# Designing a minibinder for an Aquimarina DUF4440 domain-containing protein

Target sequence: MNAVDTIKELDHNWVQNYFNTDQKAFASYLHDDFTYTSNDYVFQKKEYLKHVALGKISVSAFDEEDIEITDFGYTALCKARVKNNTSKSDSQHKEFTLVWHFSGDEWKAIALYDNE

Starting binder: SSEERMRELRRILERILDEAEPRLDERLAAEGLSSDERELAYIEAAARAYEELKALGPGATEEDIREIVRRLAAQ

This is the structural model for those sequences.
Amino acid sequence: MNAVDTIKELDHNWVQNYFNTDQKAFASYLHDDFTYTSNDYVFQKKEYLKHVALGKISVSAFDEEDIEITDFGYTALCKARVKNNTSKSDSQHKEFTLVWHFSGDEWKAIALYDNE
Amino acid sequence: SSEERMRELRRILERILDEAEPRLDERLAAEGLSSDERELAYIEAAARAYEELKALGPGATEEDIREIVRRLAAQ
Repeated sequence: MNAVDTIKELDHNWVQNYFNTDQKAFASYLHDDFTYTSNDYVFQKKEYLKHVALGKISVSAFDEEDIEITDFGYTALCKARVKNNTSKSDSQHKEFTLVWHFSGDEWKAIALYDNE
Repeated sequence: SSEERMRELRRILERILDEAEPRLDERLAAEGLSSDERELAYIEAAARAYEELKALGPGATEEDIREIVRRLAAQ
């Protein structure tokens, strides 16, 4: 399985752990030095996990067709974009970039940039 | 609104979890859990408490939340 297919599977499973409220499994995908960045927050791993647990930060599932993965060898970028509407006004969309790092043994998510 | 009430209830839950954290942390430390293990356990308890609060809905009371947290913190 190539890195692109591997990252798609990891992203899917990571998101499923969130929806199943399995916080231990959800956290296990994150690198110890994981950081979360949005317009409102910059968090290290533990604070990100607390905000997710209390519903202050949500995790979104994306269709595979809306996901672009770029593999740099030991780093891969998983980019996703949600377009929100059919109105005449500018579309509000949510996008994120999830950065995966390969240690030689496994991939861990090391950064999430959540552009809302 | 129901949405505004749920946000208020979440804030109440956060306060009650903060109140319970020192005793839970002390118990888990006595059980031999590391600092990281104790923090993850607290996060997991918080997540389960929020799921139970959502299941109760906007009619939930502060007493309901205290009972949820007391039970989960005792596990």

Every structure and binding outcome here is predicted by computation, and none has been measured.

## 1. E14N+E39A+E51A

On binder helix 1, E14 touches target L54 and forms a salt bridge with K56. On helix 2, E39 pairs with target K46 and K50, and E51 touches target T21. In what direction, if any, would E14N+E39A+E51A move binding?

Sharply downward, the prediction says, with no reliable placement on the target. Removing acids that face a lysine-rich surface is a plausible cause.

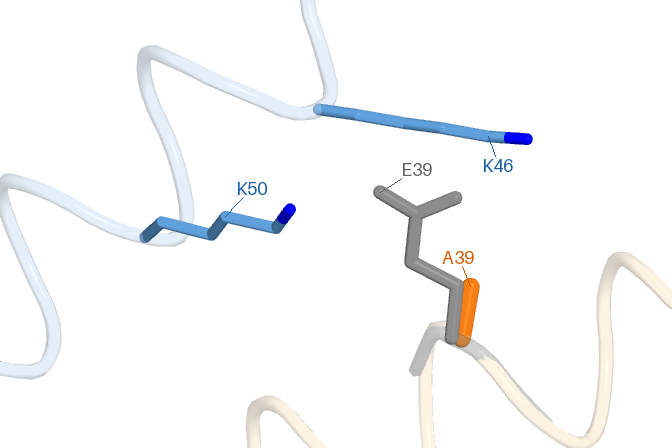
E39A is overlaid on the earlier pose near target K46 and K50, with the old side chain gray, the new one orange and target residues blue. The close-ups each come from a single predicted structure, whose polar contacts are dashed; the text follows the consensus of the predictions, so the two can differ.

## 2. I43D+A47M

On helix 2, binder I43 rests against target L49 and K50, and A47 against Q23 and A53. How does I43D+A47M compare with the parent sequence?

It probably underperforms, and its pose is uncertain. Aspartate may bury a charge beside a leucine, while methionine may crowd a space suited to alanine.

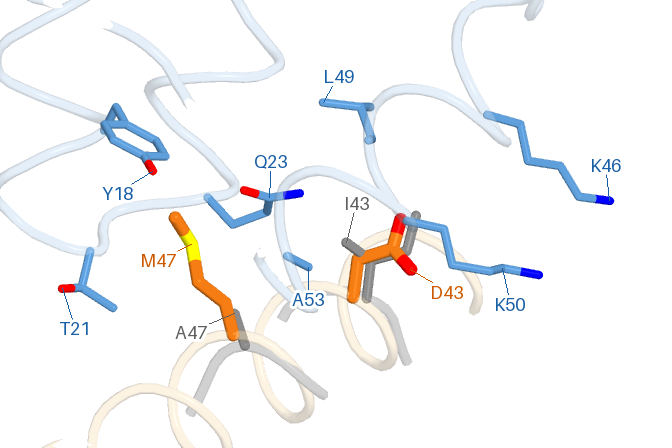
I43D and A47M are shown with target residues including Q23, L49, K50 and A53.

## 3. E14G+I43L

Binder E14 reaches target L54 and K56, while I43 meets L49 and K50. Would E14G+I43L bind better or worse than the parent sequence?

Worse, by prediction, with no dependable pose. Glycine gives up a salt bridge and tends to loosen helices, and leucine's different branching may fit poorly.

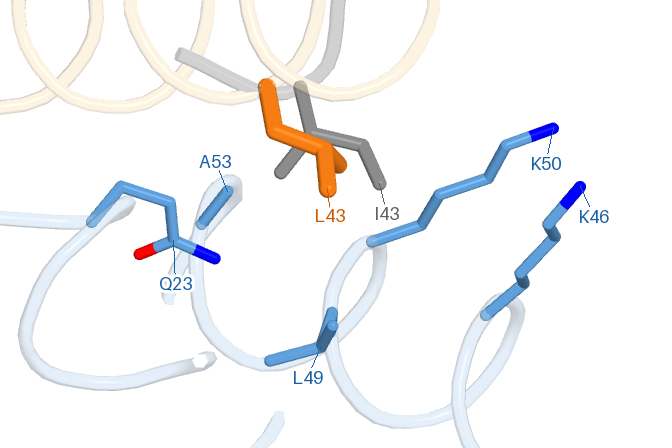
I43L is shown near target Q23, K46, L49, K50 and A53.

## 4. L40E+I43V

Binder L40, on helix 2, grazes target K24 and A27, next to I43's contact with L49 and K50. Which way, if any, does L40E+I43V shift binding?

Predicted binding falls steeply, and the candidate finds no convincing position. Position 40 may prefer a nonpolar side chain despite the nearby lysine, but this pair cannot separate the two effects.

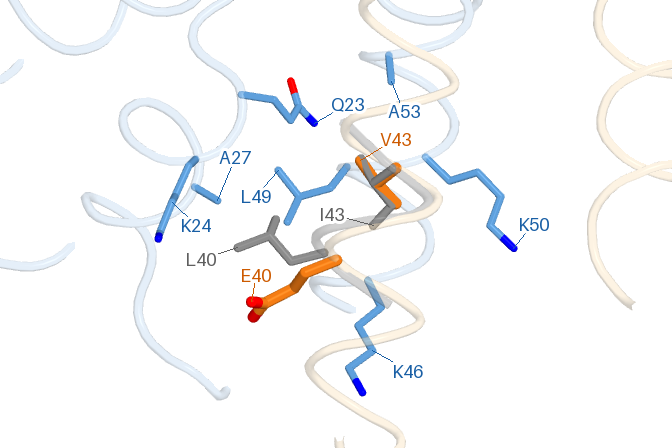
I43V and L40E are shown with target residues including K24, A27, L49 and K50.

## 5. E39V+A46N

Binder E39 forms salt bridges with target K46 and K50, while A46, also on helix 2, lightly touches A53 and L54. How does E39V+A46N fare against the parent sequence?

It probably does far worse, and its placement is unresolved. Valine loses both charge and reach, and asparagine brings a polar group to a nonpolar patch. Neither favors a helix.

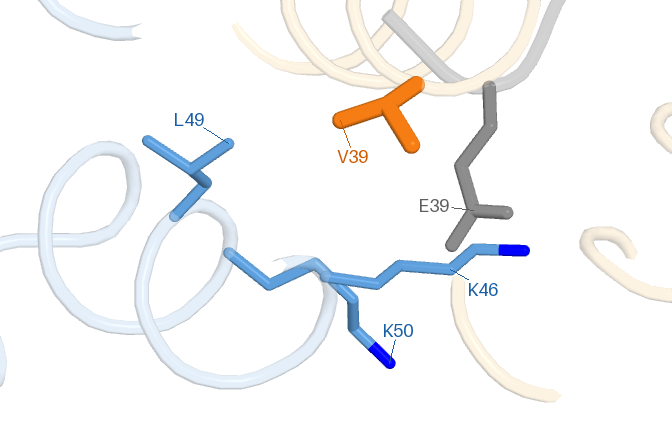
E39V is shown near target K46, L49 and K50.

## 6. R11E+Y42F+I43V

Binder R11 (helix 1) and Y42 (helix 2) make no lasting target contact, while I43 meets target L49 and K50. Would R11E+Y42F+I43V bind better or worse?

Far better, in the prediction, and it becomes the parent sequence. E11 forms a salt bridge with target K56, F42 lies against K50, and V43 touches Q23 and L49. Binder E14 gains a salt bridge with target K50, though it also nears the like-charged E47. Binder R10, E39 and E51 lose their respective links to target L54's backbone, K46 and T21.

The charge reversal and the ring against lysine's hydrocarbon stem both plausibly help. V43's presence here suggests that L40E was the liability in candidate 4.

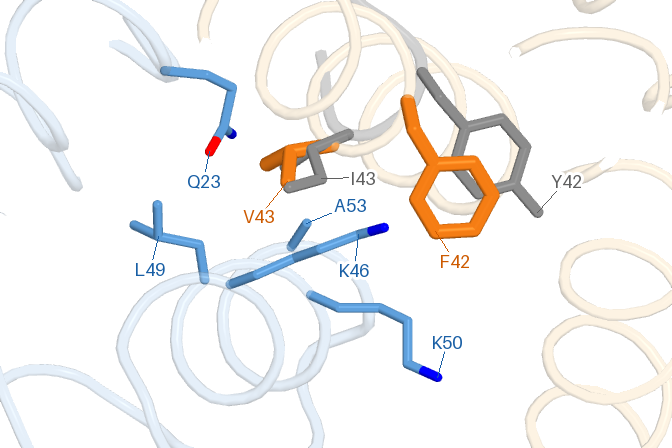
I43V and Y42F are shown near target Q23, K46, L49, K50 and A53.

## 7. E39K+A46K

Binder E39 now rests against target K46, and A46 against L54. In what direction, if any, would E39K+A46K move binding?

Strongly downward, as modelled, with no trustworthy pose. The added lysines probably repel the target's own, and position 46 may lack room for a long chain.

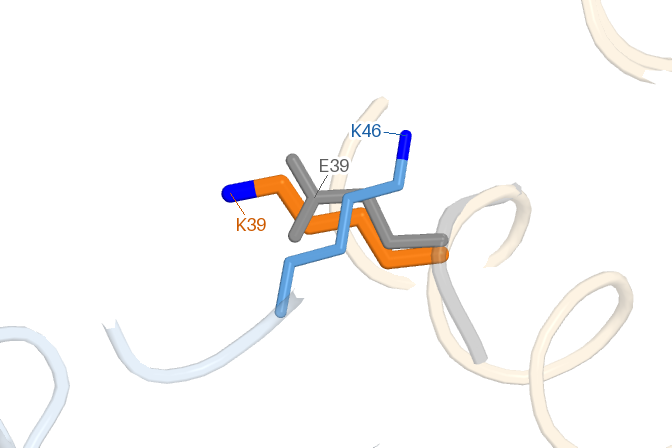
E39K is overlaid on the earlier pose beside target K46.

## 8. E11D+Y50V

Binder E11 pairs with target K56, and Y50, on helix 2, covers L54 and G55. How does E11D+Y50V compare with the parent sequence?

It probably matches the parent, which is retained. D11 keeps the salt bridge and V50 still touches target L54. Binder R10 loses target G55 and K56, and A47 loses A53, apparently at little cost. Neither the longer acid nor the ring seems essential.

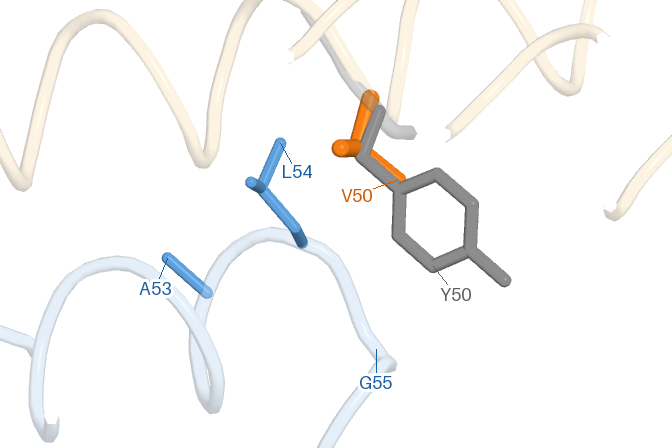
Y50V is shown near target A53, L54 and G55.

## 9. L40I+V43A

Binder L40 touches target K24, and V43 touches Q23 and L49. Would L40I+V43A bind better or worse?

Neither: predicted binding is about the same, and the parent stays. I40 reaches target K24 and A27, while A43 keeps only L49. Both remain nonpolar, which may explain the tolerance.

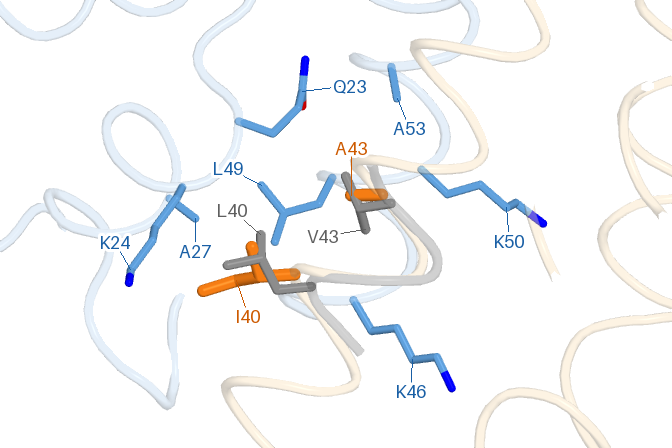
V43A and L40I are shown with target residues including Q23, K24, A27 and L49.

## 10. E14K+A47V

Binder E14 pairs with target K50 and K56, touches L54 and sits near E47. Binder A47 meets target Q23 and A53. Which way, if any, does E14K+A47V shift binding?

Far downward, by prediction, leaving the pose uncertain. Lysine could complement target E47, but repulsion from K50 and K56 probably dominates. Valine may also crowd position 47.

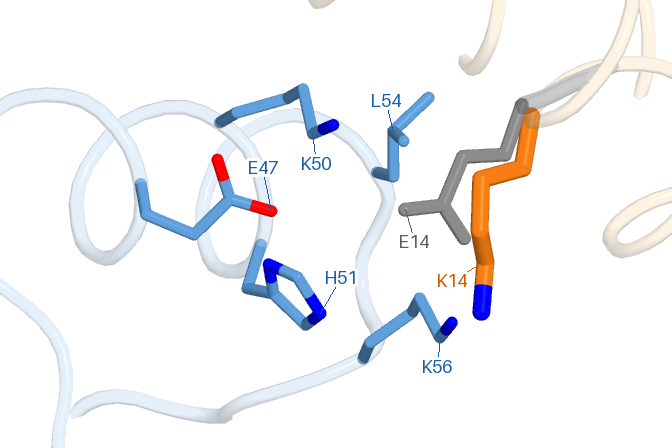
E14K is overlaid on the earlier pose near target E47, K50, H51, L54 and K56.

## 11. L17K+Y50L

Binder L17, on helix 1, and Y50 both contact target L54, and Y50 also reaches G55. How does L17K+Y50L fare against the parent sequence?

It probably performs much worse, with no reliable docking. Since position 50 tolerated valine, suspicion falls on L17K, which replaces a hydrophobic partner of target L54 with a charged one.

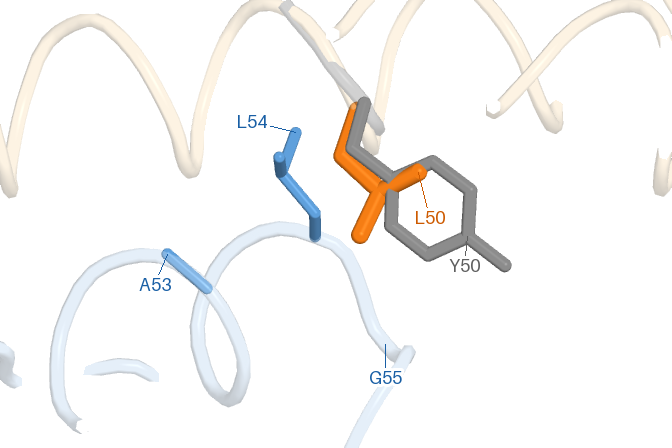
Y50L is overlaid on the earlier pose near target A53, L54 and G55.

## 12. E21W+E44Q

Binder E21 (helix 1) forms a salt bridge with target K46, and E44 (helix 2) touches Q23. Would E21W+E44Q bind better or worse?

Better, the prediction indicates, and both substitutions are carried forward. W21 lies against target K46, Q44 only brushes Q23 and K24, and binder A47 loses target A53. A broad ring along the lysine may outweigh an exposed salt bridge, though neither substitution is tested alone.

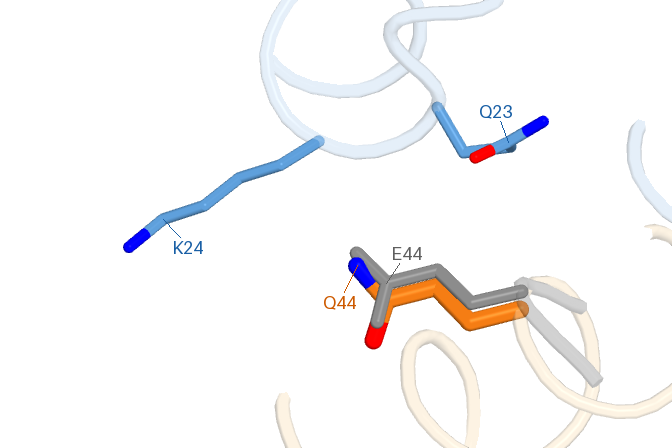
E44Q is shown near target Q23 and K24.

## 13. R10K+L40F

Binder R10, on helix 1, touches target L54 and K56 and hydrogen-bonds to the G55 backbone. Binder L40 meets target Q23 and K24. In what direction, if any, would R10K+L40F move binding?

Predicted binding drops greatly, and no clear pose emerges. Phenylalanine may be too bulky. Lysine could weaken the backbone bond, but candidate 8 lost that bond without evident harm.

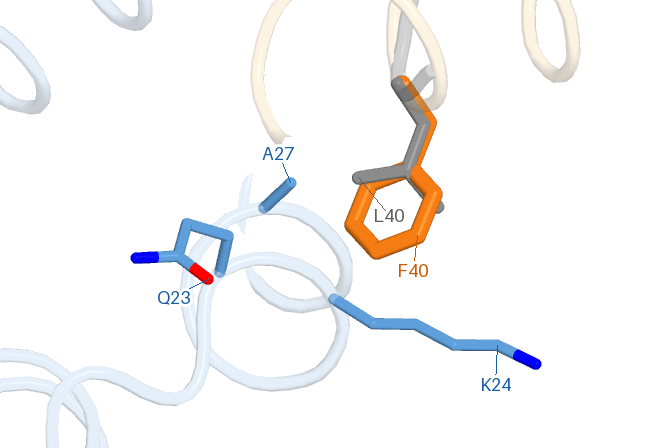
L40F is overlaid on the earlier pose near target Q23, K24 and A27.

## 14. E39M+L40V

Binder E39 touches target K46, and L40 touches Q23 and K24. How does E39M+L40V compare with the parent sequence?

It probably outperforms the parent and takes its place. M39 spreads across target K45, K46 and L49, while V40 keeps K24. Glutamate had already lost its salt bridges here, so a long, flexible, nonpolar chain may use the space better. Valine could also contribute.

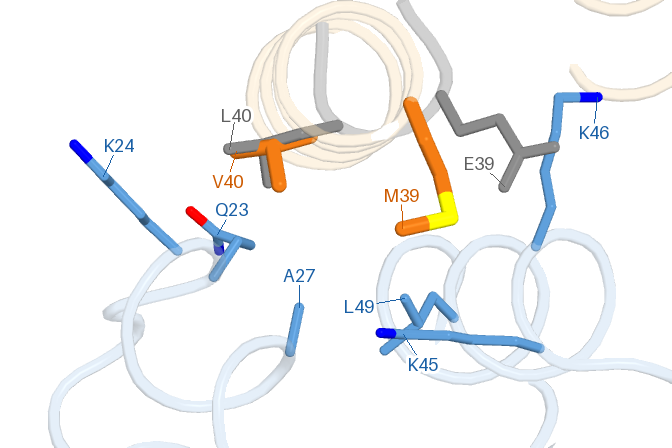
E39M and L40V are shown with target residues including K24, K45, K46 and L49.

## 15. E14S+W21D+Y50N

Binder E14 pairs with target K50 and K56 and lies by L54 and E47. Binder W21 covers target K46, and Y50 touches L54. Would E14S+W21D+Y50N bind better or worse?

About the same, as computed, so the parent is kept. S14 hydrogen-bonds to target K50, D21 forms a salt bridge with K46, and N50 touches L54 and bonds to its backbone. Binder Q44 gains target Q23, while R10 loses L54, G55 and K56. The new polar contacts may offset the losses, so neither E14 nor W21 appears indispensable.

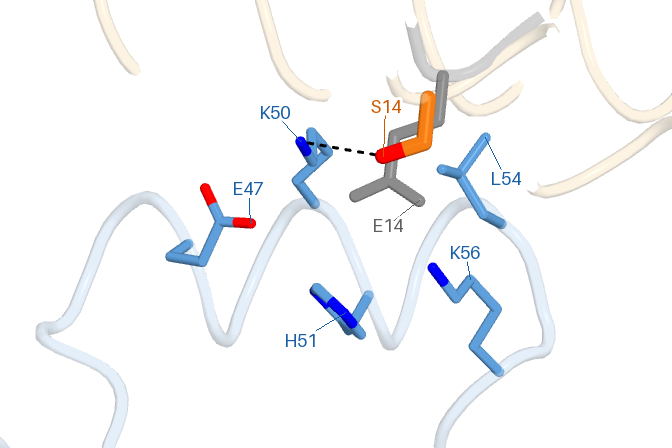
E14S is shown near target E47, K50, H51, L54 and K56.

## 16. F42Y+A46V

Binder F42 lies against target K46 and K50, and A46 skims A53 and L54. Which way, if any, does F42Y+A46V shift binding?

Downward, in the prediction. Y42 keeps the same partners, and V46 presses on target K50, A53 and L54. Binder Q44 gains target Q23, but L17 loses L54. Valine may wedge L17 away, or tyrosine's hydroxyl may be unwelcome.

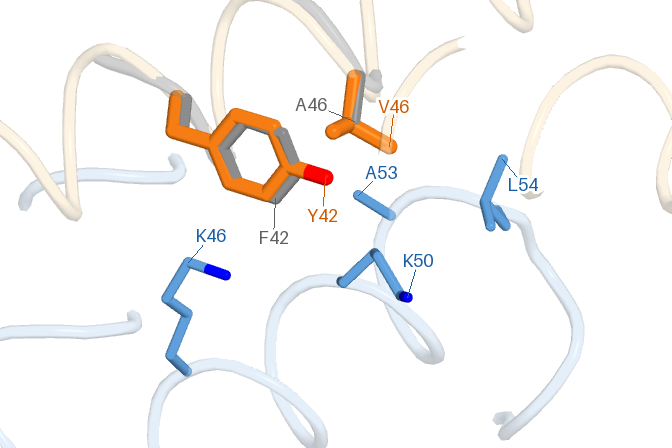
F42Y and A46V are shown near target K46, K50, A53 and L54.

## What this target wants from a binder

Candidate 14 is the best overall, with a confidently modelled interface and far better predicted binding than the start. It carries R11E+E21W+E39M+L40V+Y42F+I43V+E44Q.

Final binder: SSEERMRELREILERILDEAWPRLDERLAAEGLSSDERMVAFVQAAARAYEELKALGPGATEEDIREIVRRLAAQ

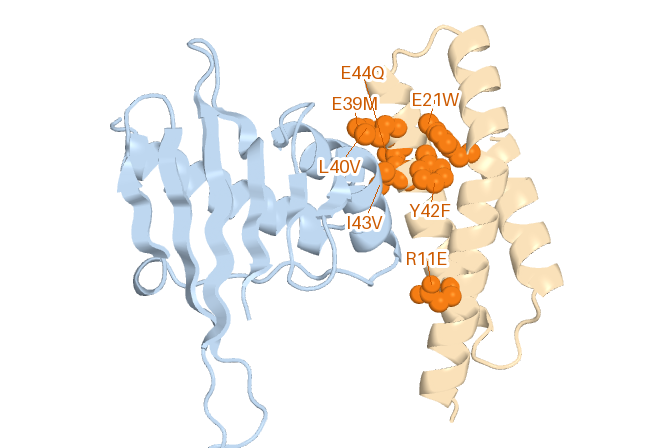
The final complex shows the target in pale blue, the binder in pale orange and the changed side chains as orange spheres.

The predictions favor a hydrophobic center with acids alongside, though every preference is inferred from combined substitutions. Binder L13, L17 and Y50 gather around target L54, with position 50 also accepting valine or asparagine. Binder M39 and a small nonpolar residue at 43 cover target L49. On helix 1, E11, E14 and D18 complement target K50 and K56, while W21 and F42 lie along the stems of K46 and K50. Serine at 14 and aspartate at 21 are tolerated alongside asparagine at 50.

The predictions also favor alanine at binder positions 46 and 47, and a modest aliphatic side chain at 40. They argue against lysine at 14, 17, 39 or 46, acids at 40 or 43, and extra bulk at 40, 46 or 47.